# Variants of a minibinder against AF_0554

The target is the putative sulfur carrier protein AF_0554.

Target sequence: MITMSRRAESRQIEANEVLDIRGEVCPFTFIETKLKLEEMKSGEILRVIIDHEPAVRDVPRSVEQEGHEVLSVEKVGEKEWSILIKKK

Starting binder sequence: SHAAAHAAALRRFARQLREALRLLRSPSAYWRGVGLDGLQGLADRAIERDDQDAMRRFIEGVRRFLQEDGIDPEVRRRSREILARVERNA

Predicted complex (target, then binder):
Amino acid sequence: MITMSRRAESRQIEANEVLDIRGEVCPFTFIETKLKLEEMKSGEILRVIIDHEPAVRDVPRSVEQEGHEVLSVEKVGEKEWSILIKKK
Amino acid sequence: SHAAAHAAALRRFARQLREALRLLRSPSAYWRGVGLDGLQGLADRAIERDDQDAMRRFIEGVRRFLQEDGIDPEVRRRSREILARVERNA
Repeated sequence: MITMSRRAESRQIEANEVLDIRGEVCPFTFIETKLKLEEMKSGEILRVIIDHEPAVRDVPRSVEQEGHEVLSVEKVGEKEWSILIKKK
Repeated sequence: SHAAAHAAALRRFARQLREALRLLRSPSAYWRGVGLDGLQGLADRAIERDDQDAMRRFIEGVRRFLQEDGIDPEVRRRSREILARVERNA
């Protein structure tokens, strides 16, 4: 688990891919994330941008059930979150 | 253009439908549930927008799925209910 305090200092973790799915709601927030991860190589990092609050819990849960690692979940705006996921 | 935007939205709808249907075949009850929620959300979206192209894609895909053997009984029942609702609006 990566602490939120490193966010201001976390320029070291750069995503290989970015998926911007603002405007989507569950379950398509985690369905689209799953589809994107399927295109990626093991060890690559995906940054997912969402604006649907229930997805903040649901996306991490769904990708962890598939064996991927959630590196961080970070609120980056009033109604905007960034989730970092390492593809297994 | 409006036509290009609609075509792109329809391609996204079709992709999301394929993934929802794939989840309905999962050995995991959790993922089958996610698939059913997805199917319902796609039906709702197509009906609310009165998108006849999306409804046609939905009906064709779900009818083909329902011809398969081995579908979980709850998945089959729920999918038929959702399909019937879209058919009434198409």

All structures and binding changes here are computed by a prediction model, not measured at the bench.

## 1. Arg22Asp

Arg22, on the binder's first helix, forms a salt bridge with target Glu38. With aspartate there, the variant ranks lower than the starting design, which remains the running best. The model cannot place it reliably, but in this background the likely cost is trading an attraction to Glu38 for a repulsion.

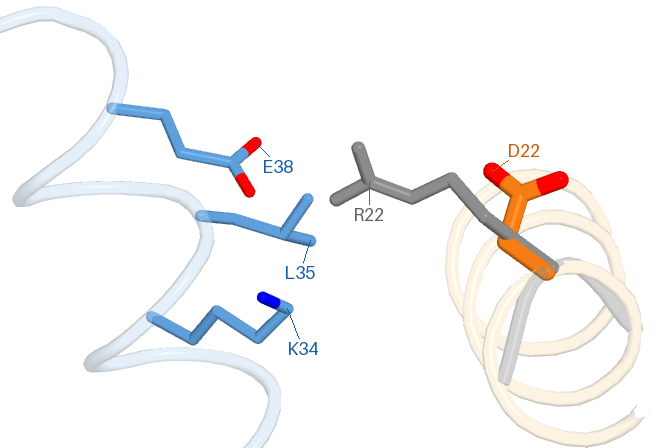
Arg22Asp overlaid on the earlier pose, with the old side chain gray, the new one orange, and target Lys34, Leu35 and Glu38 blue. Each close-up shows one of several predicted models, with close polar atoms joined by dashes; the discussion ignores those that don't recur across predictions.

## 2. Gln16Tyr

Binder Gln16, also on helix 1, hydrogen-bonds to target Glu24 and Glu32 and rests against Phe28. Computed binding goes down with tyrosine. No dependable pose emerges, though the bulky phenol may fit poorly where the slimmer amide made its bonds.

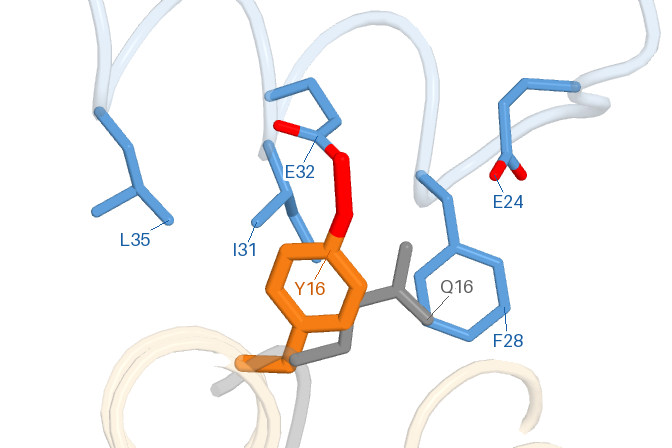
Gln16Tyr among target Glu24, Phe28, Ile31, Glu32 and Leu35.

## 3. Gln16Ile/Leu23Asp

Gln16 now changes along with binder Leu23, which lies against target Ile31 and Lys34. This is a far poorer predicted binder, and its placement is uncertain. Isoleucine lacks the amide's hydrogen bonds, and aspartate puts charge into a nonpolar contact, so either could contribute.

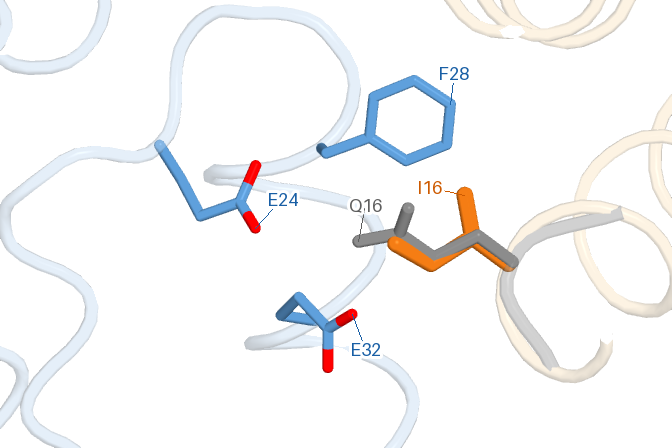
Gln16Ile superimposed on the earlier pose, near target Glu24, Phe28 and Glu32.

## 4. Gln16Tyr/Leu42Lys

Gln16 and Leu42, the latter on the binder's second helix, both touch target Phe28. Predicted affinity decreases sharply, and the docking is unresolved. Since tyrosine alone costs less, lysine probably adds damage by taking a hydrophobic partner from the ring.

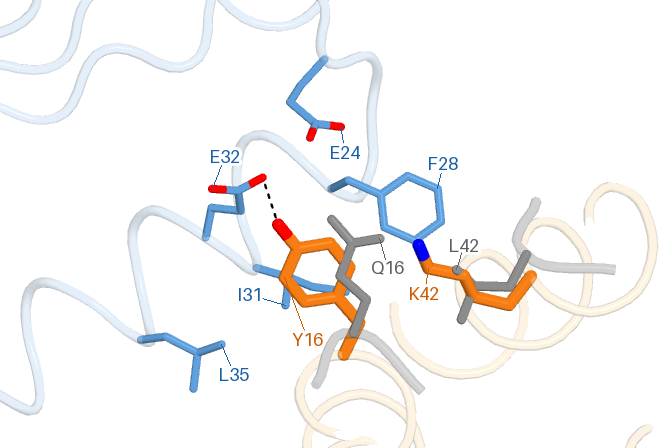
The Gln16Tyr/Leu42Lys variant, with target Glu24, Phe28, Ile31, Glu32 and Leu35.

## 5. Glu19Ala

Glu19 on binder helix 1 sits against target Ile31 and Leu35. The alanine variant ranks higher and becomes the running best. Ala19 only grazes those residues, while binder Arg15 gains a salt bridge to target Glu24. The benefit plausibly comes from removing a carboxylate from a hydrophobic patch with acidic surroundings.

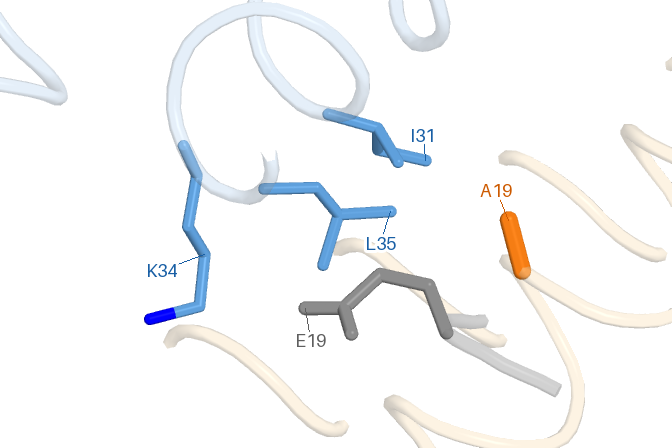
Glu19Ala facing target Ile31, Lys34 and Leu35.

## 6. Trp31Leu

Trp31 on binder helix 2 contacts target Phe30, Lys34 and Glu66, hydrogen-bonding to the last. With leucine, computed binding goes up substantially, and the mutation is carried forward.

Leu31 keeps only the Phe30 contact. Elsewhere, binder Gln16 and Tyr30 gain hydrogen bonds to target Glu32 and Ser62, respectively, and Ala19 settles onto target Leu35, although Arg15 loses its bridge to Glu24. A smaller hydrophobe seems to let both helices seat better.

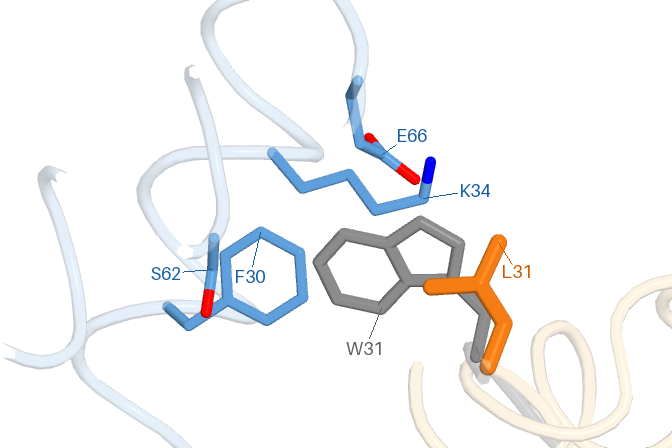
Trp31Leu beside target Phe30, Lys34, Ser62 and Glu66.

## 7. Tyr30Thr

Binder Tyr30, on helix 2, hydrogen-bonds to target Ser62. Threonine leaves predicted affinity about the same and is not kept. It makes no persistent target contact, which suggests that the bond is dispensable.

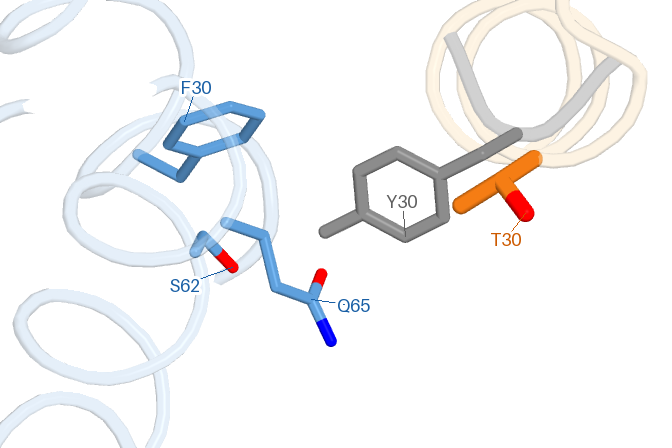
Tyr30Thr near target Phe30, Ser62 and Gln65.

## 8. Ala19Lys

Lysine replaces binder Ala19, which touches target Leu35. The variant is far inferior by the score, and the model finds no convincing pose. With both glutamate and lysine ranking below alanine, this site apparently dislikes long charged side chains of either sign.

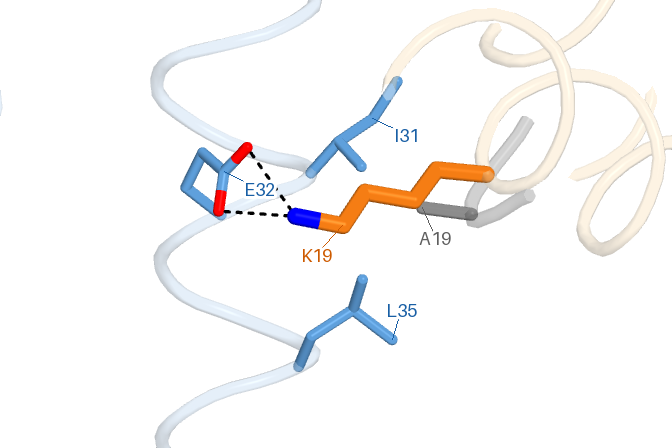
Ala19Lys with target Ile31, Glu32 and Leu35.

## 9. Arg22Asp/Asp37Ala

Binder Arg22 pairs with target Glu38, while Asp37 on helix 2 lies against target Pro27. The double mutant ranks far higher and becomes the running best.

Ala37 retains the proline contact. Asp22 sits near the like-charged Glu38, but binder Arg18 takes over the salt bridge, and Ala19 gains contact with target Lys34. Because Arg22Asp alone ranks lower in the starting design, a methyl group suiting proline better than a carboxylate is an attractive explanation. However, Asp37Ala is never tested alone and the background has changed, so the gain belongs to the pair.

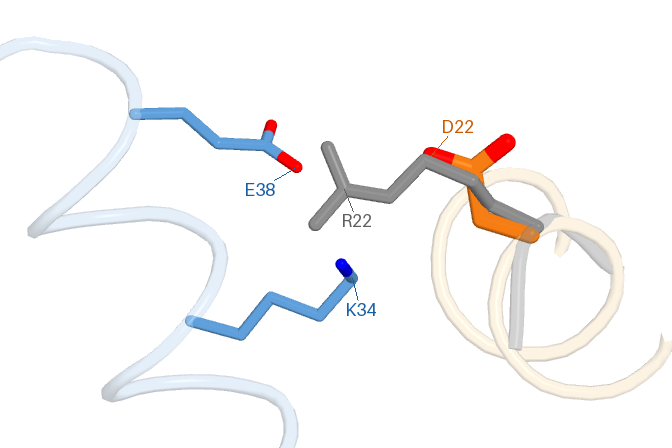
Arg22Asp near target Lys34 and Glu38, with the old binder overlaid on the new pose.

## 10. Arg45Glu

In the running best, Arg45 on helix 2 bridges to target Glu24 and leans on Phe28. Reversing its charge leaves computed binding essentially unchanged, so arginine stays. Glu45 has no lasting target contact, implying that this position is peripheral.

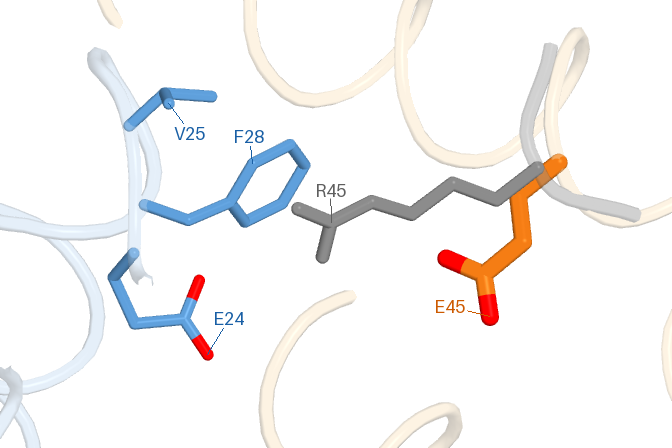
Arg45Glu beside target Glu24, Val25 and Phe28.

## 11. Tyr30His

Binder Tyr30 now touches target Arg61, Ser62 and Gln65, still hydrogen-bonding to the serine. The histidine variant ranks about level and is not adopted. His30 hydrogen-bonds to both Arg61 and Ser62 and stays against Gln65, so an extra polar contact here seems to buy little.

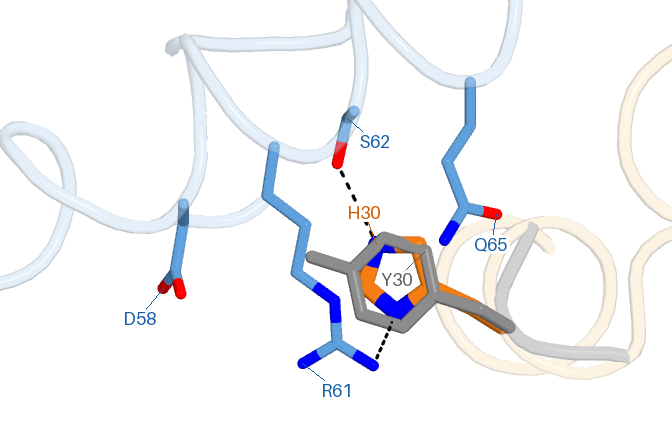
Tyr30His among target Asp58, Arg61, Ser62 and Gln65.

## 12. Asp22Trp/Leu31Gln

Binder Asp22 lies near target Glu38, and Leu31 now nestles among target Phe30, Ser62, Gln65 and Glu66. Changing both gives a much poorer predicted binder.

Trp22 finds no stable partner, and Gln31 merely brushes Glu66. Helix 1 also changes partners: Arg12 loses target Glu32, Arg15 switches from target Glu39 to Glu32, and Gln16 loses target Ile31 while gaining a hydrogen bond to Glu24. Losing leucine's hydrophobic contact is a plausible cause, but the two mutations cannot be separated.

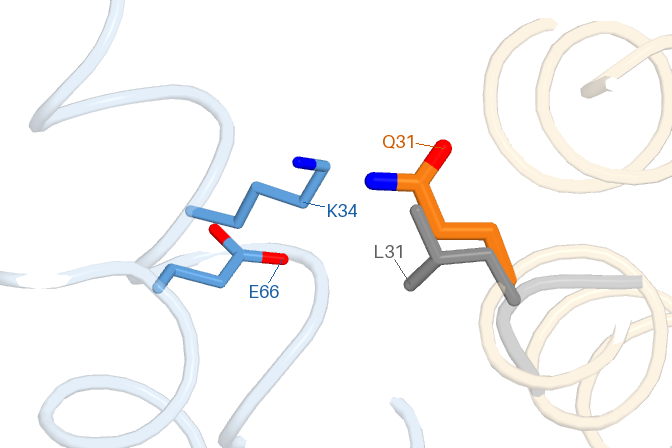
Leu31Gln near target Lys34 and Glu66, with the old binder superimposed on the new pose.

## 13. Leu31His/Leu42Ile

These binder leucines each meet a target ring, Leu31 at Phe30 and Leu42 at Phe28. Predicted affinity decreases steeply. Ile42 still touches Phe28, whereas His31 loses Phe30 and only skims Ser62, Gln65 and Glu66. Binder Ser28 also loses its hydrogen bond to target Gln65. The contacts point toward position 31, although a cost from isoleucine's branching cannot be excluded.

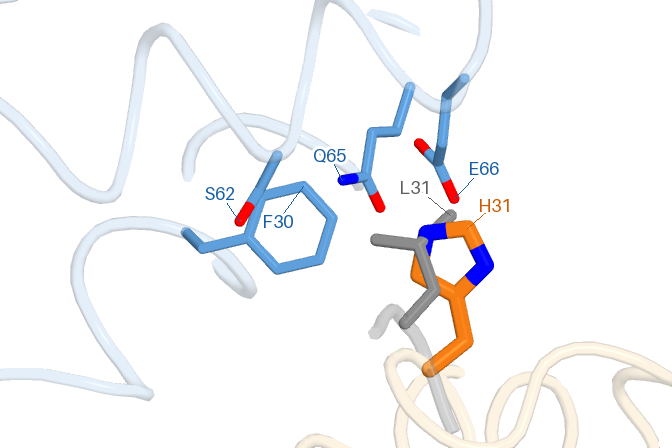
Leu31His with target Phe30, Ser62, Gln65 and Glu66.

## 14. Tyr30Trp

Tryptophan replaces binder Tyr30 against target Arg61, Ser62 and Gln65. The two designs are comparable by the score, and tyrosine stays. Trp30 preserves the Ser62 hydrogen bond and reaches target Asp58 as well as Arg61 and Gln65. As with threonine and histidine, the position appears tolerant.

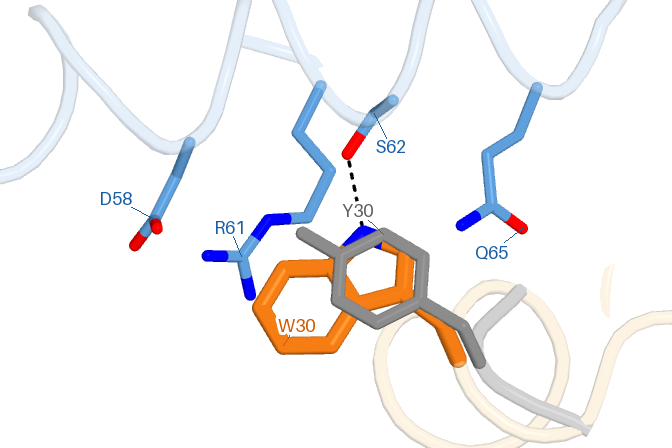
Tyr30Trp alongside target Asp58, Arg61, Ser62 and Gln65.

## 15. Arg45Met

Binder Arg45, the partner of target Glu24 and Phe28, becomes methionine. Computed binding holds roughly steady, and the running best stands. Met45 engages neither residue consistently, again suggesting that arginine's contacts contribute little.

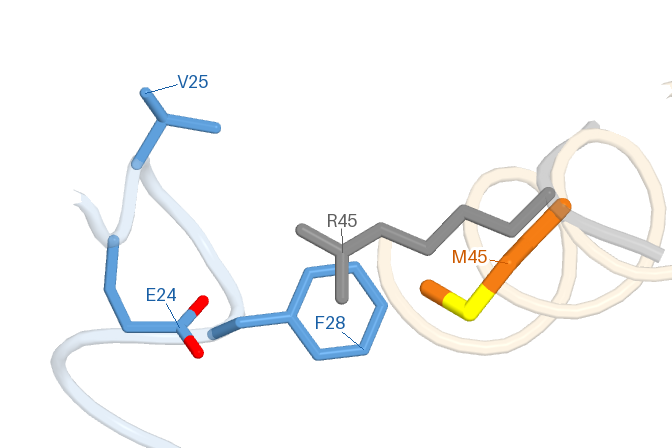
Arg45Met near target Glu24, Val25 and Phe28.

## 16. Gln16His

Binder Gln16 currently touches target Phe28 and Ile31 and hydrogen-bonds to Glu32. Histidine ranks about the same and is not carried forward. It preserves all three contacts, so a compact polar ring can probably stand in for the amide where the larger tyrosine, in the starting background, cannot.

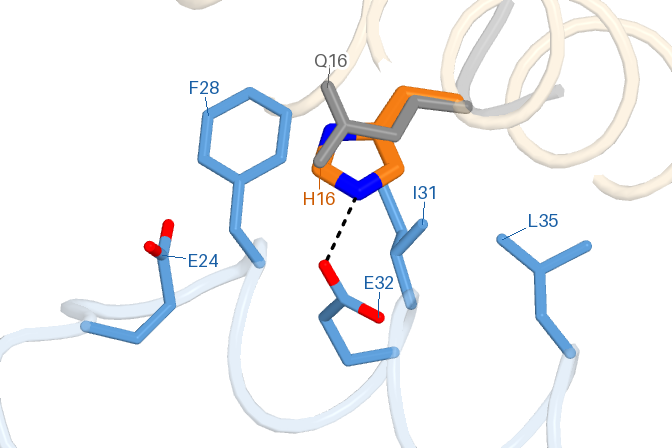
Gln16His among target Glu24, Phe28, Ile31, Glu32 and Leu35.

## 17. Arg18Ile

Arg18 on binder helix 1 supplies the salt bridge to target Glu38. Predicted affinity hardly moves with isoleucine, and arginine is retained. Ile18 makes no sustained target contact. The contacts do not explain why a bridge to Glu38 is expendable here yet seems to matter in the starting design.

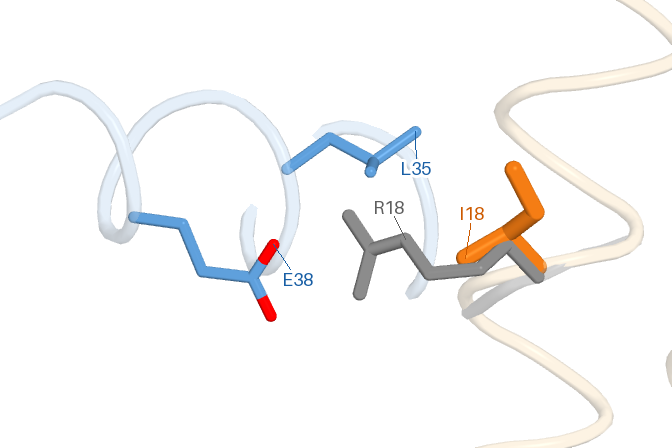
Arg18Ile beside target Leu35 and Glu38.

## What the predictions favor

The best design overall is variant 9, carrying Glu19Ala/Arg22Asp/Trp31Leu/Asp37Ala. It ranks far higher than the start, and its interface is confidently modelled.

Final binder sequence: SHAAAHAAALRRFARQLRAALDLLRSPSAYLRGVGLAGLQGLADRAIERDDQDAMRRFIEGVRRFLQEDGIDPEVRRRSREILARVERNA

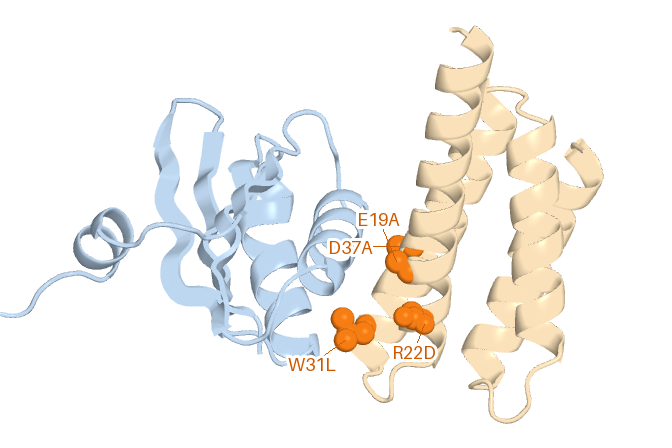
The final complex, with the target pale blue, the binder pale orange, and side chains that differ from the start as orange spheres.

The predictions favor compact nonpolar side chains over the target's hydrophobic surface. The clearest cases are leucine at binder position 31, against target Phe30, and alanine at 19, against target Lys34 and Leu35. Binder Leu23 and Val34 also meet Phe30, Leu42 covers target Phe28, and Ala37 meets target Pro27, though none of these is tested alone. Position 16 appears to need a modestly sized hydrogen-bond donor for target Glu32, either glutamine or histidine.

Around this core, binder arginines pair with target glutamates, but Arg18 and Arg45 are individually replaceable, as is Tyr30. Aspartate at 22 is accommodated in the final setting, with no evidence that it helps by itself. The things to avoid are long charged residues at 19, tryptophan at 31 and tyrosine at 16, and, on the weaker evidence of double mutants, polar residues at 31 and charges at 23 or 42.